The target is YlbF, a cell fate regulator of the YheA/YmcA/DUF963 family from Oscillospiraceae. Its binding site is a largely helical surface where nonpolar side chains lie among charged and polar ones.

Target sequence: MNVIELTRQLGKAIQEDERYKKYEAACALNDTDTEIQNEIGKFNQMRQDLSVEMRKPDKDADRLTTLDHDIKELYEKIMAMPKMVEYNEAKADIDALMKSVYYILQQSANGEDPETCPAQAPSGCSGSCSTCGGCG

Starting binder, a 63-residue minibinder: SPDNEDELWDIFLRLLQRLIRMIVRQDSNGGARSEDDEEIERLIELFMAMFDVFWERFEARRQ

This is the structural model for those sequences.
């Protein structure tokens, strides 16, 4: 089996992983939560208002100051909403999986043994194989 | 870890605050073009690029 065929099998395994499934379910819950979607819509409107103001030749500093305050406050509100918290936790789990996948592949491309290297960079080694004596 | 998203948000806020301070200084000059105009335009381009990156990450969730 060649490298590309194995990579396609890895892609399928990722989609079958419980971390991926939880992330997809969390996305679906966010998509159907009307309060979350309303607040995201407000955030998108503030983004557009900010972009419009920044392109004006006669920018209104008072309006920009208000948008700065309001966009920060709204972002913090959205990120504290329970289903956004659950989404971010599920995303962190799938991101950690992908980080381990990328690390093993990167170590392999750097000449390390993929069967014996750690699935993630050791914290005490700061990610440098020369200071850790390699993977393993 | 969502370190990149938190980092992008911090960069966005810092750029926005810097731009607001420069624009307030520009308004003090009566809106006339000054040496700060070129720096303001460069920073606006950087701000818009960073905001686009942040927004795509924020909205890249499966919808």
């Amino acid at each position: 089996m060649n490298v590309i065929e194995l990579t396609r099998q890895l892609g399928k395994a990722i989609q079958e992983d419980e971390r991926y499934k939880k992330y997809e379910a969390a996305c679906a819950l966010n998509d159907t939560d009307t309060e979350i979607q309303n607040e995201i819509g407000k955030f998108n409107q503030m983004r557009q208002d900010l972009s419009v103001e920044m392109r004006k030749p006669d920018k209104d500093a008072d309006r920009l100051t208000t948008l700065d305050h309001d966009i920060k406050e709204l972002y913090e509100k959205i990120m504290a909403m329970p289903k956004m918290v659950e989404y971010n936790e599920a995303k962190a789990d799938i991101d950690a999986l992908m980080k381990s996948v990328y690390y093993i592949l990167q170590q392999s491309a750097n000449g390390e043994d993929p069967e014996t290297c750690p699935a993630q960079a050791p914290s005490g080694c700061s990610g440098s194989c020369s200071t850790c004596g390699g993977c393993g | 870890s969502p370190d990149n998203e938190d980092e992008l948000w911090d960069i966005f806020l810092r750029l926005l605050q810097r731009l607001i301070r420069m624009i307030v200084r520009q308004d003090s000059n009566g809106g006339a073009r000054s040496e700060d105009d070129e720096e303001i335009e460069r920073l606006i381009e950087l701000f818009m690029a960073m905001f686009d990156v942040f927004w795509e990450r924020f909205e890249a969730r499966r919808q």

The binder meets the site with two helices. Helix 1 lies against target residues including Leu64, Ile71 and Lys72, while helix 2 covers the target's Ile40, Phe43, Arg47 and Met54. All structures here are computational predictions, and outcomes come from scoring their interfaces, with nothing measured. Each mutant is made from, and compared with, the best design so far, called the working design.

Problem: What does the swap E5I, early in binder helix 1, do?

Solution: The mutant comes out ahead in the prediction. Glu5 only grazes the target's Tyr75 and Met79, and Ile5 only grazes Tyr75, so local contacts do not explain the gain. Far away, the backbone of binder Ala60 gains a hydrogen bond to target Tyr87. E5I enters the working design.

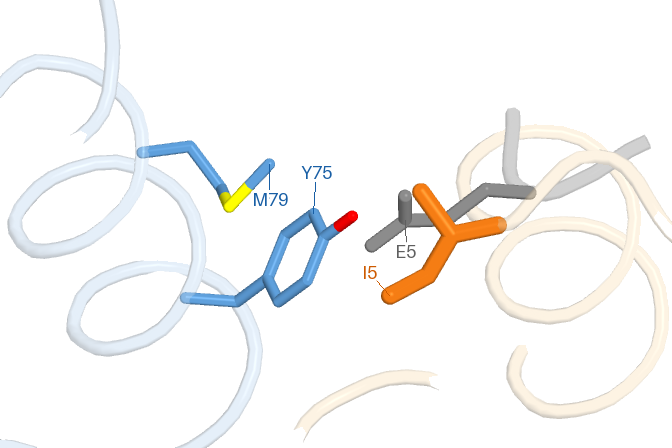
E5I beside target Tyr75 and Met79, with the old side chain gray, the new one orange and target residues blue. Here and below, any dashes link polar atoms that lie close in one sampled model; only those that persist from model to model count as bonds in the text.

Problem: How does F58N, near the end of helix 2, fare?

Solution: It is inferior by the score and is dropped. Phe58 sits against the target's Ile40, Phe43, Tyr75 and Ile78, whereas Asn58 makes no lasting contact, and the binder shifts position. A small polar amide is probably a poor partner for this hydrophobic patch.

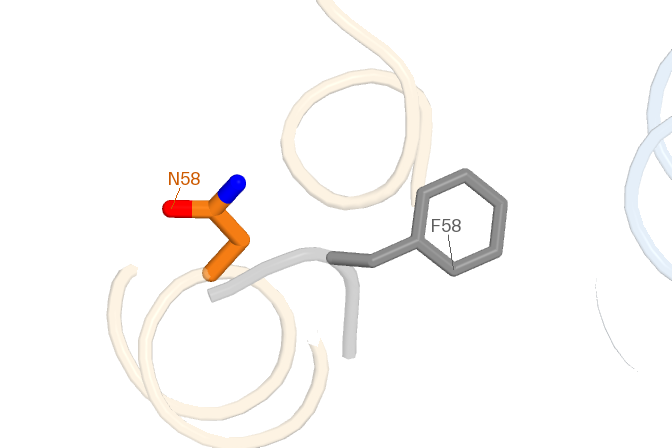
F58N, with the old binder laid onto the new pose and no target residue near enough to draw.

Problem: What follows from W55Y in helix 2?

Solution: By the model, this mutant is less likely to bind. Trp55 spans the target's Ile40, Phe43, Asn44 and Arg47, but tyrosine reaches only Asn44. The smaller ring seems to give up coverage with nothing in return, and Trp55 stays.

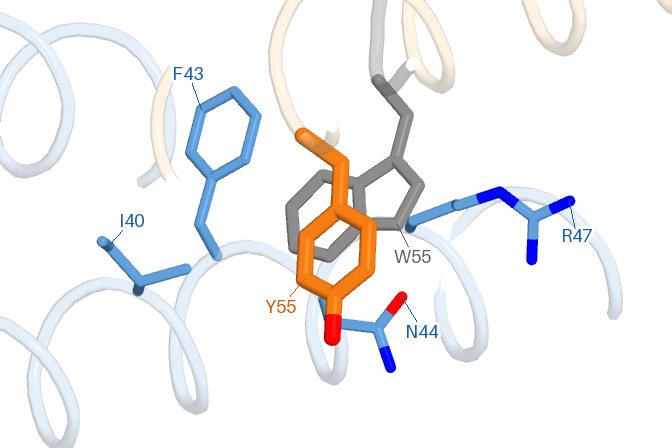
W55Y with target Ile40, Phe43, Asn44 and Arg47.

Problem: What is the effect of I20K in helix 1?

Solution: It comes out far behind in the prediction and is discarded. Ile20 rests on the target's Leu64 and Asp68. Lys20 touches Leu64 and Thr65 but forms no salt bridge with Asp68, so the likely cost is an unpaired charge beside a nonpolar side chain.

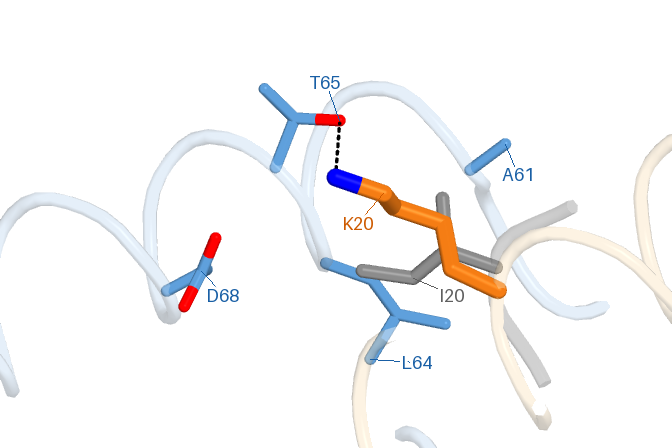
I20K with target Ala61, Leu64, Thr65 and Asp68.

Problem: What happens with R62A, in the binder's tail?

Solution: The mutant is about level by the score, so Arg62 stays. Alanine gives up a salt bridge to target Glu24 and contact with Cys27. These may be worth little, or a new salt bridge from binder Glu41 to target Lys59 may compensate.

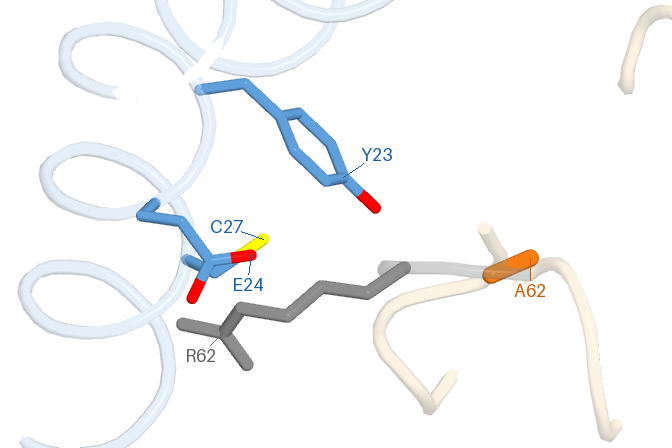
R62A with target Tyr23, Glu24 and Cys27.

Problem: How do E41D and W55D in helix 2 fare together with R61L in the tail?

Solution: The prediction is roughly a tie, and none is kept. Asp41 loses a faint contact with target Lys59. Asp55 trades tryptophan's broad coverage for a salt bridge to target Arg47, while binder Asp52 loses its own bridge to that residue. Leu61 leaves the target's Asp31, keeps Tyr87 and adds Asn30 and Met84. Gains and losses may cancel, but the swaps cannot be judged separately.

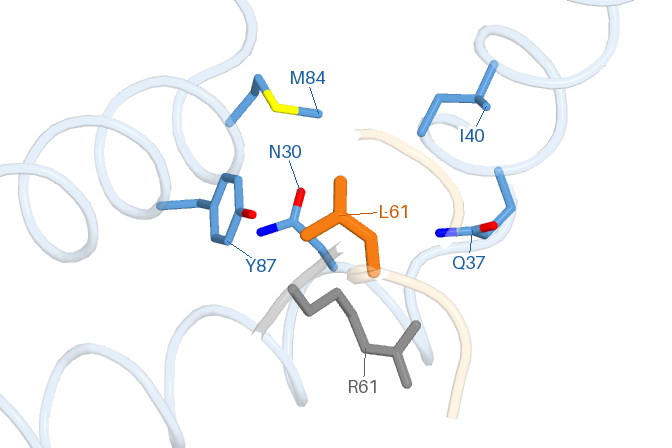
R61L with target Asn30, Met84 and Tyr87, the old binder laid onto the new pose.

Problem: What comes of combining L16R in helix 1, F51K in helix 2 and R62Q in the tail?

Solution: The model finds this mutant far less likely to bind, and it is dropped. Arg16 keeps the target's Leu50 and forms a salt bridge with Asp68, while Gln62 moves from the target's Glu24 and Cys27 to Ile40. Lys51 loses the phenylalanine's contacts with target Phe43 and Ile71. Two new charges in a mostly nonpolar interface plausibly cost more than the bridge repays, though no single swap can be blamed.

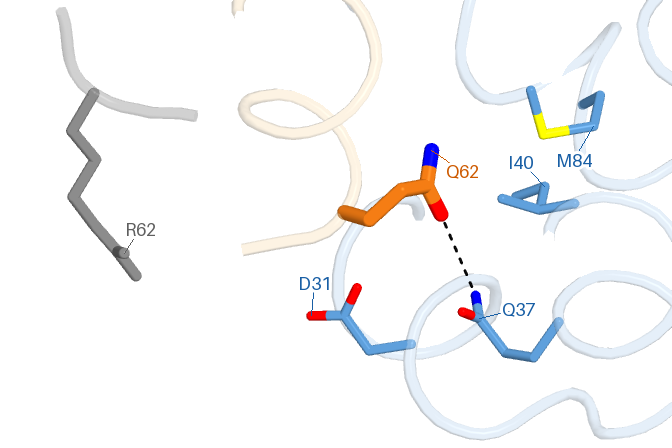
R62Q with target Asp31, Gln37, Ile40 and Met84, the old binder laid onto the new pose.

Problem: What about I44F, F51Y and F54V, all in helix 2?

Solution: Together they are far inferior by the score and are set aside. Phe44 meets target Met54 just as isoleucine does. Tyr51 keeps the target's Arg47 but loses Phe43 and Ile71, and the short Val54 loses Phe43 and Tyr75. Thinner packing around Phe43 is a plausible cause, with each swap's share unknown.

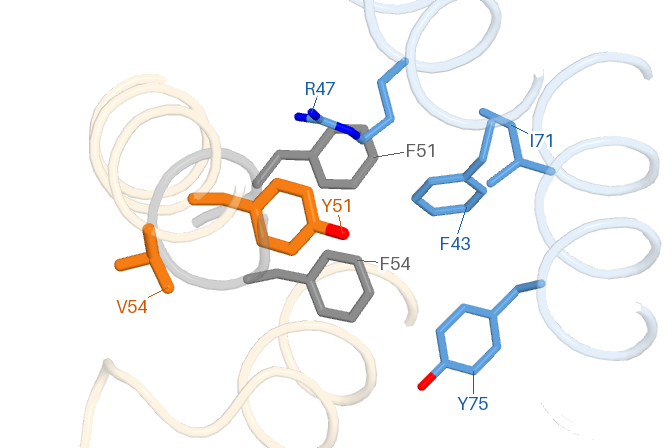
F51Y and F54V with target Phe43, Arg47, Ile71 and Tyr75.

Problem: How does F58L in helix 2 compare?

Solution: It comes out behind in the prediction, so Phe58 remains. Of the ring's four target partners, leucine keeps only Phe43. Taken with F58N, this suggests that the patch calls for size and reach as well as nonpolar character.

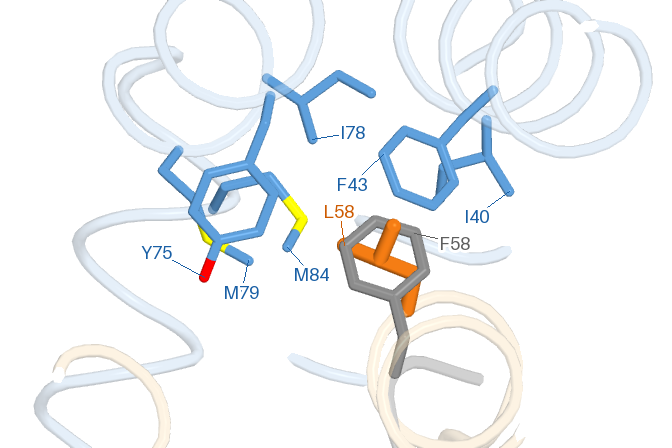
F58L with target Ile40, Phe43, Tyr75 and Ile78.

Problem: What does W9L do in helix 1?

Solution: Binding is less likely, by the model, and Trp9 stays. Leucine keeps the target's Phe43 and Tyr75 but exchanges Ile71 and Lys72 for Ile78 and Met79. The binder shifts, making new contacts near its N-terminus while its Leu16, Phe47 and Phe54 each lose a partner. The bulky indole may help seat both helices.

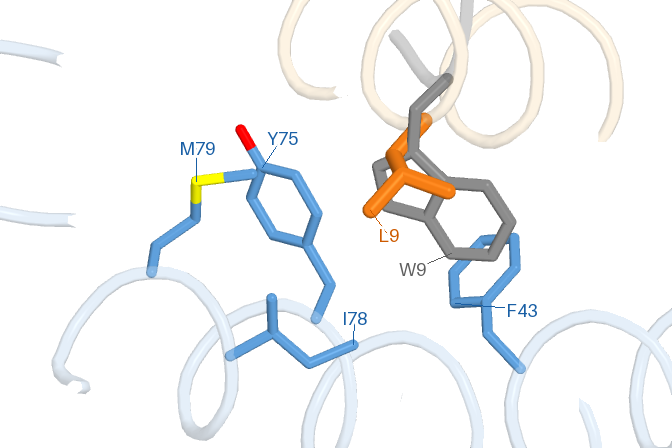
W9L with target Phe43, Tyr75, Ile78 and Met79, the old binder laid onto the new pose.

Problem: What is the result of L16F, midway along helix 1?

Solution: The prediction hardly changes, and the swap is not kept. Leu16 touches the target's Leu50 and Asp68, and phenylalanine adds Met54, Leu64 and Leu67. There appears to be room for a ring, but extra contacts need not bring an advantage.

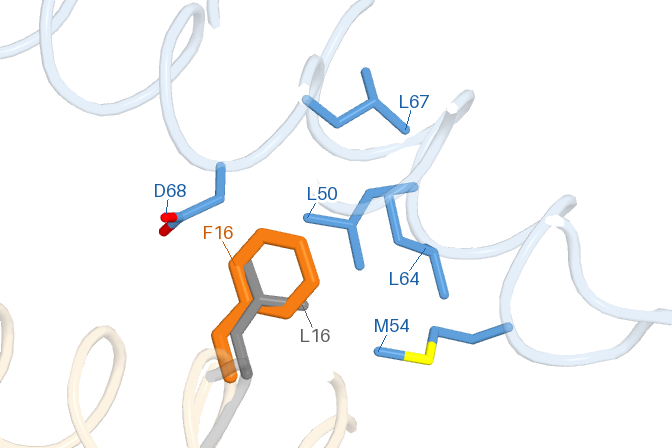
L16F with target Leu50, Met54, Leu64, Leu67 and Asp68.

Problem: How does I20E in helix 1 turn out?

Solution: By the score it is far inferior, so Ile20 remains. Glutamate still touches the target's Leu64 and Asp68, but brings its negative charge close to that of Asp68. Repulsion probably contributes. Since lysine also fares badly, the broader inference is that this position prefers a nonpolar side chain to either charge.

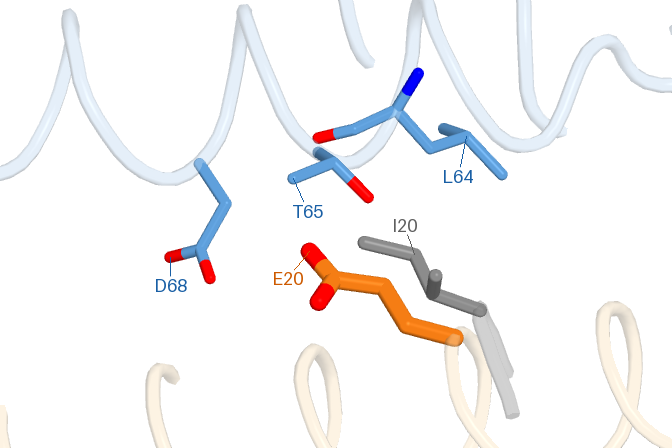
I20E with target Leu64, Thr65 and Asp68.

Problem: What happens when F12Y adds a hydroxyl in helix 1?

Solution: The mutant lands far behind in the prediction and is discarded. Phe12 presses on target Ile71, whereas Tyr12 only brushes Ile71 and Leu50. The hydroxyl may be hard to accommodate in these nonpolar surroundings, though the contacts hardly explain so large a loss.

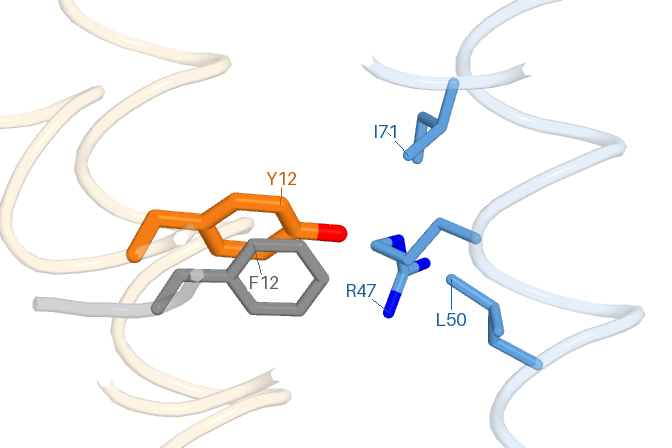
F12Y with target Arg47, Leu50 and Ile71.

Problem: What does M48L in helix 2 do?

Solution: It is superior by the score and joins E5I in the working design. Leu48 keeps methionine's contact with target Ser51 and also reaches Arg55, while target Leu50 passes from binder Phe47 to Phe51. The branched, less flexible side chain may fit this spot more snugly.

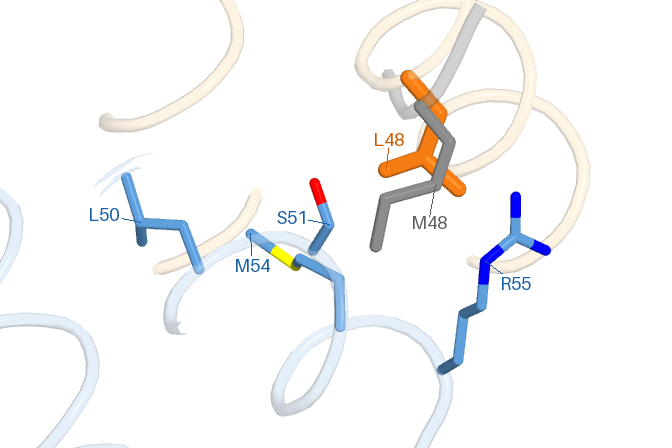
M48L with target Leu50, Ser51, Met54 and Arg55.

Problem: How does L16F in helix 1 fare alongside I40L and F51L in helix 2?

Solution: This mutant is more likely to bind, by the model, and all three swaps are carried forward. Phe16 again adds the target's Met54, Leu64 and Leu67. Leu51 keeps target Arg47 and Leu50 but lets go of Ile71, and binder position 40 has no stable target contact before or after. Binder Arg57 gains hydrogen bonds to target Tyr87 and Asn88. L16F alone is neutral in the earlier design, so the larger residue at 16 may complement the smaller one at 51, but the credit belongs to the set.

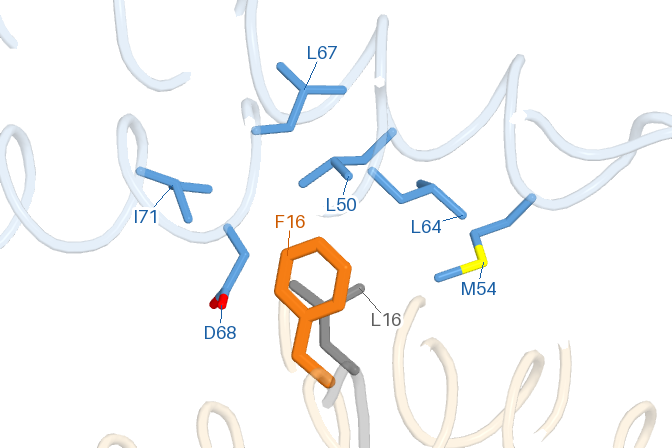
L16F with target Leu50, Met54, Leu64, Leu67, Asp68 and Ile71.

Problem: What follows from D6E, early in helix 1?

Solution: The designs are about even in the prediction, and Asp6 stays. Aspartate skims the target's Tyr75 and Met79, while the longer glutamate lies against Tyr75 and hydrogen-bonds to it. That bond may do little more than replace one with water.

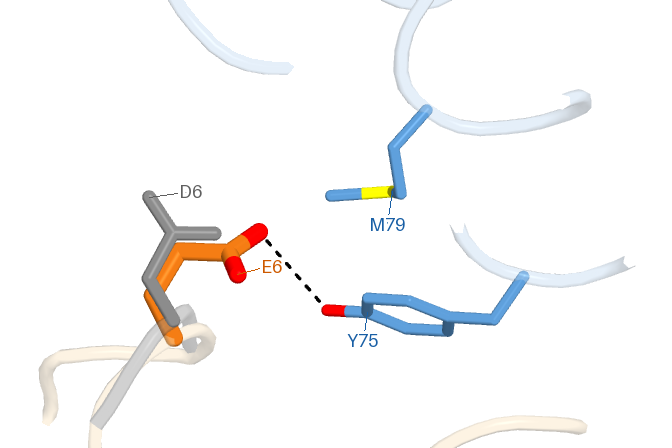
D6E with target Tyr75 and Met79.

Problem: What is the effect of A60H in the tail?

Solution: By the model, binding is about as likely as before, so Ala60 remains. Alanine scarcely reaches target Tyr87. Histidine contacts the target's Cys27, Asn30 and Tyr87, with hydrogen bonds to Asp31 and the Cys27 backbone. The cost of ordering a flexible tail may offset these additions.

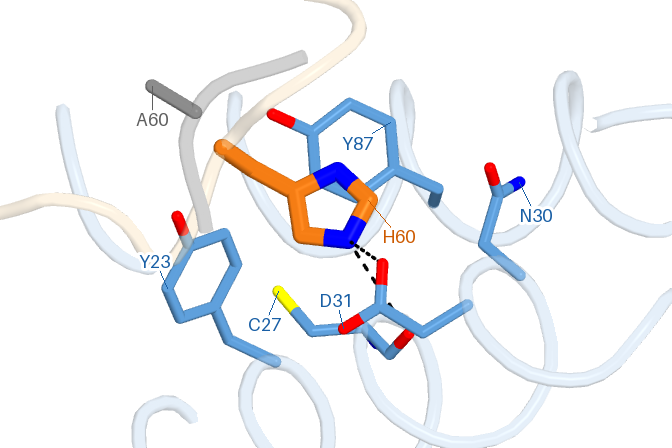
A60H with target Cys27, Asn30, Asp31 and Tyr87.

Problem: How does L51W in helix 2 compare?

Solution: It comes out behind in the prediction, and Leu51 stays. Tryptophan keeps the target's Arg47 and Leu50 and adds Phe43, Ile71 and a hydrogen bond to the Arg47 backbone. However, binder Phe16 loses target Leu67, and binder Arg57 loses its bonds to Tyr87 and Asn88. The large ring may disturb the fit elsewhere.

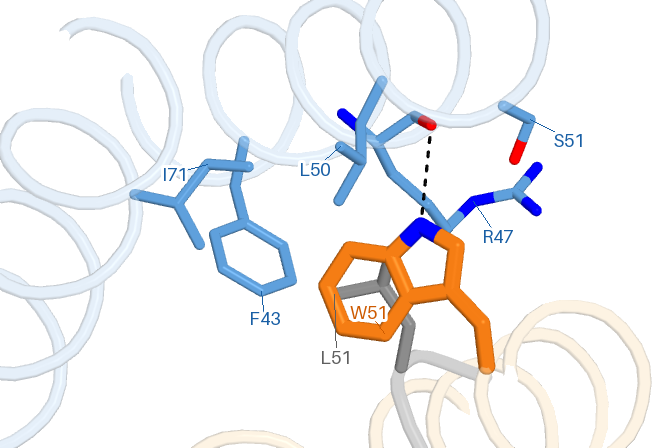
L51W with target Phe43, Arg47, Leu50, Ser51 and Ile71.

The best design overall carries E5I, L16F, I40L, M48L and F51L. It is far superior to the starting binder by the score, and its interface is predicted with confidence.

Final sequence: SPDNIDELWDIFLRLFQRLIRMIVRQDSNGGARSEDDEELERLIELFLAMLDVFWERFEARRQ

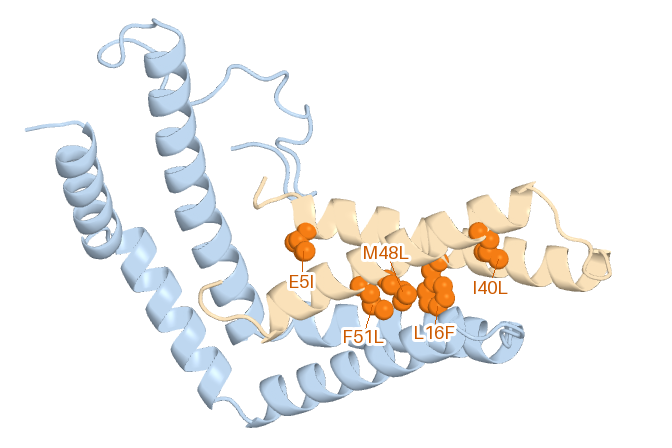
The final complex, with the target pale blue, the binder pale orange and side chains that differ from the start as orange spheres.

Against this target, the predictions favor a broad nonpolar face built from both binder helices. On helix 1, they favor Trp9 against the target's Phe43, Ile71 and Tyr75, phenylalanine over tyrosine at 12, and the uncharged Ile20 against the target's Leu64 and Asp68. On helix 2, they favor the full ring of Phe58 in the target patch around Ile40, Phe43 and Ile78, tryptophan over tyrosine at 55, and Leu48 beside target Ser51. Around target Leu50, they favor binder Phe16 and Leu51 as part of a set with Leu40. Ile5 is also preferred, for no clear structural reason.

The predictions disfavor either charge at binder position 20, smaller side chains at 9 and 58, and tryptophan at 51. Combinations that put charges at 16 and 51, or thin the packing on target Phe43, also fare badly. Extra hydrogen bonds from positions 6 and 60 make little computed difference, so the fit of the nonpolar face appears to matter most.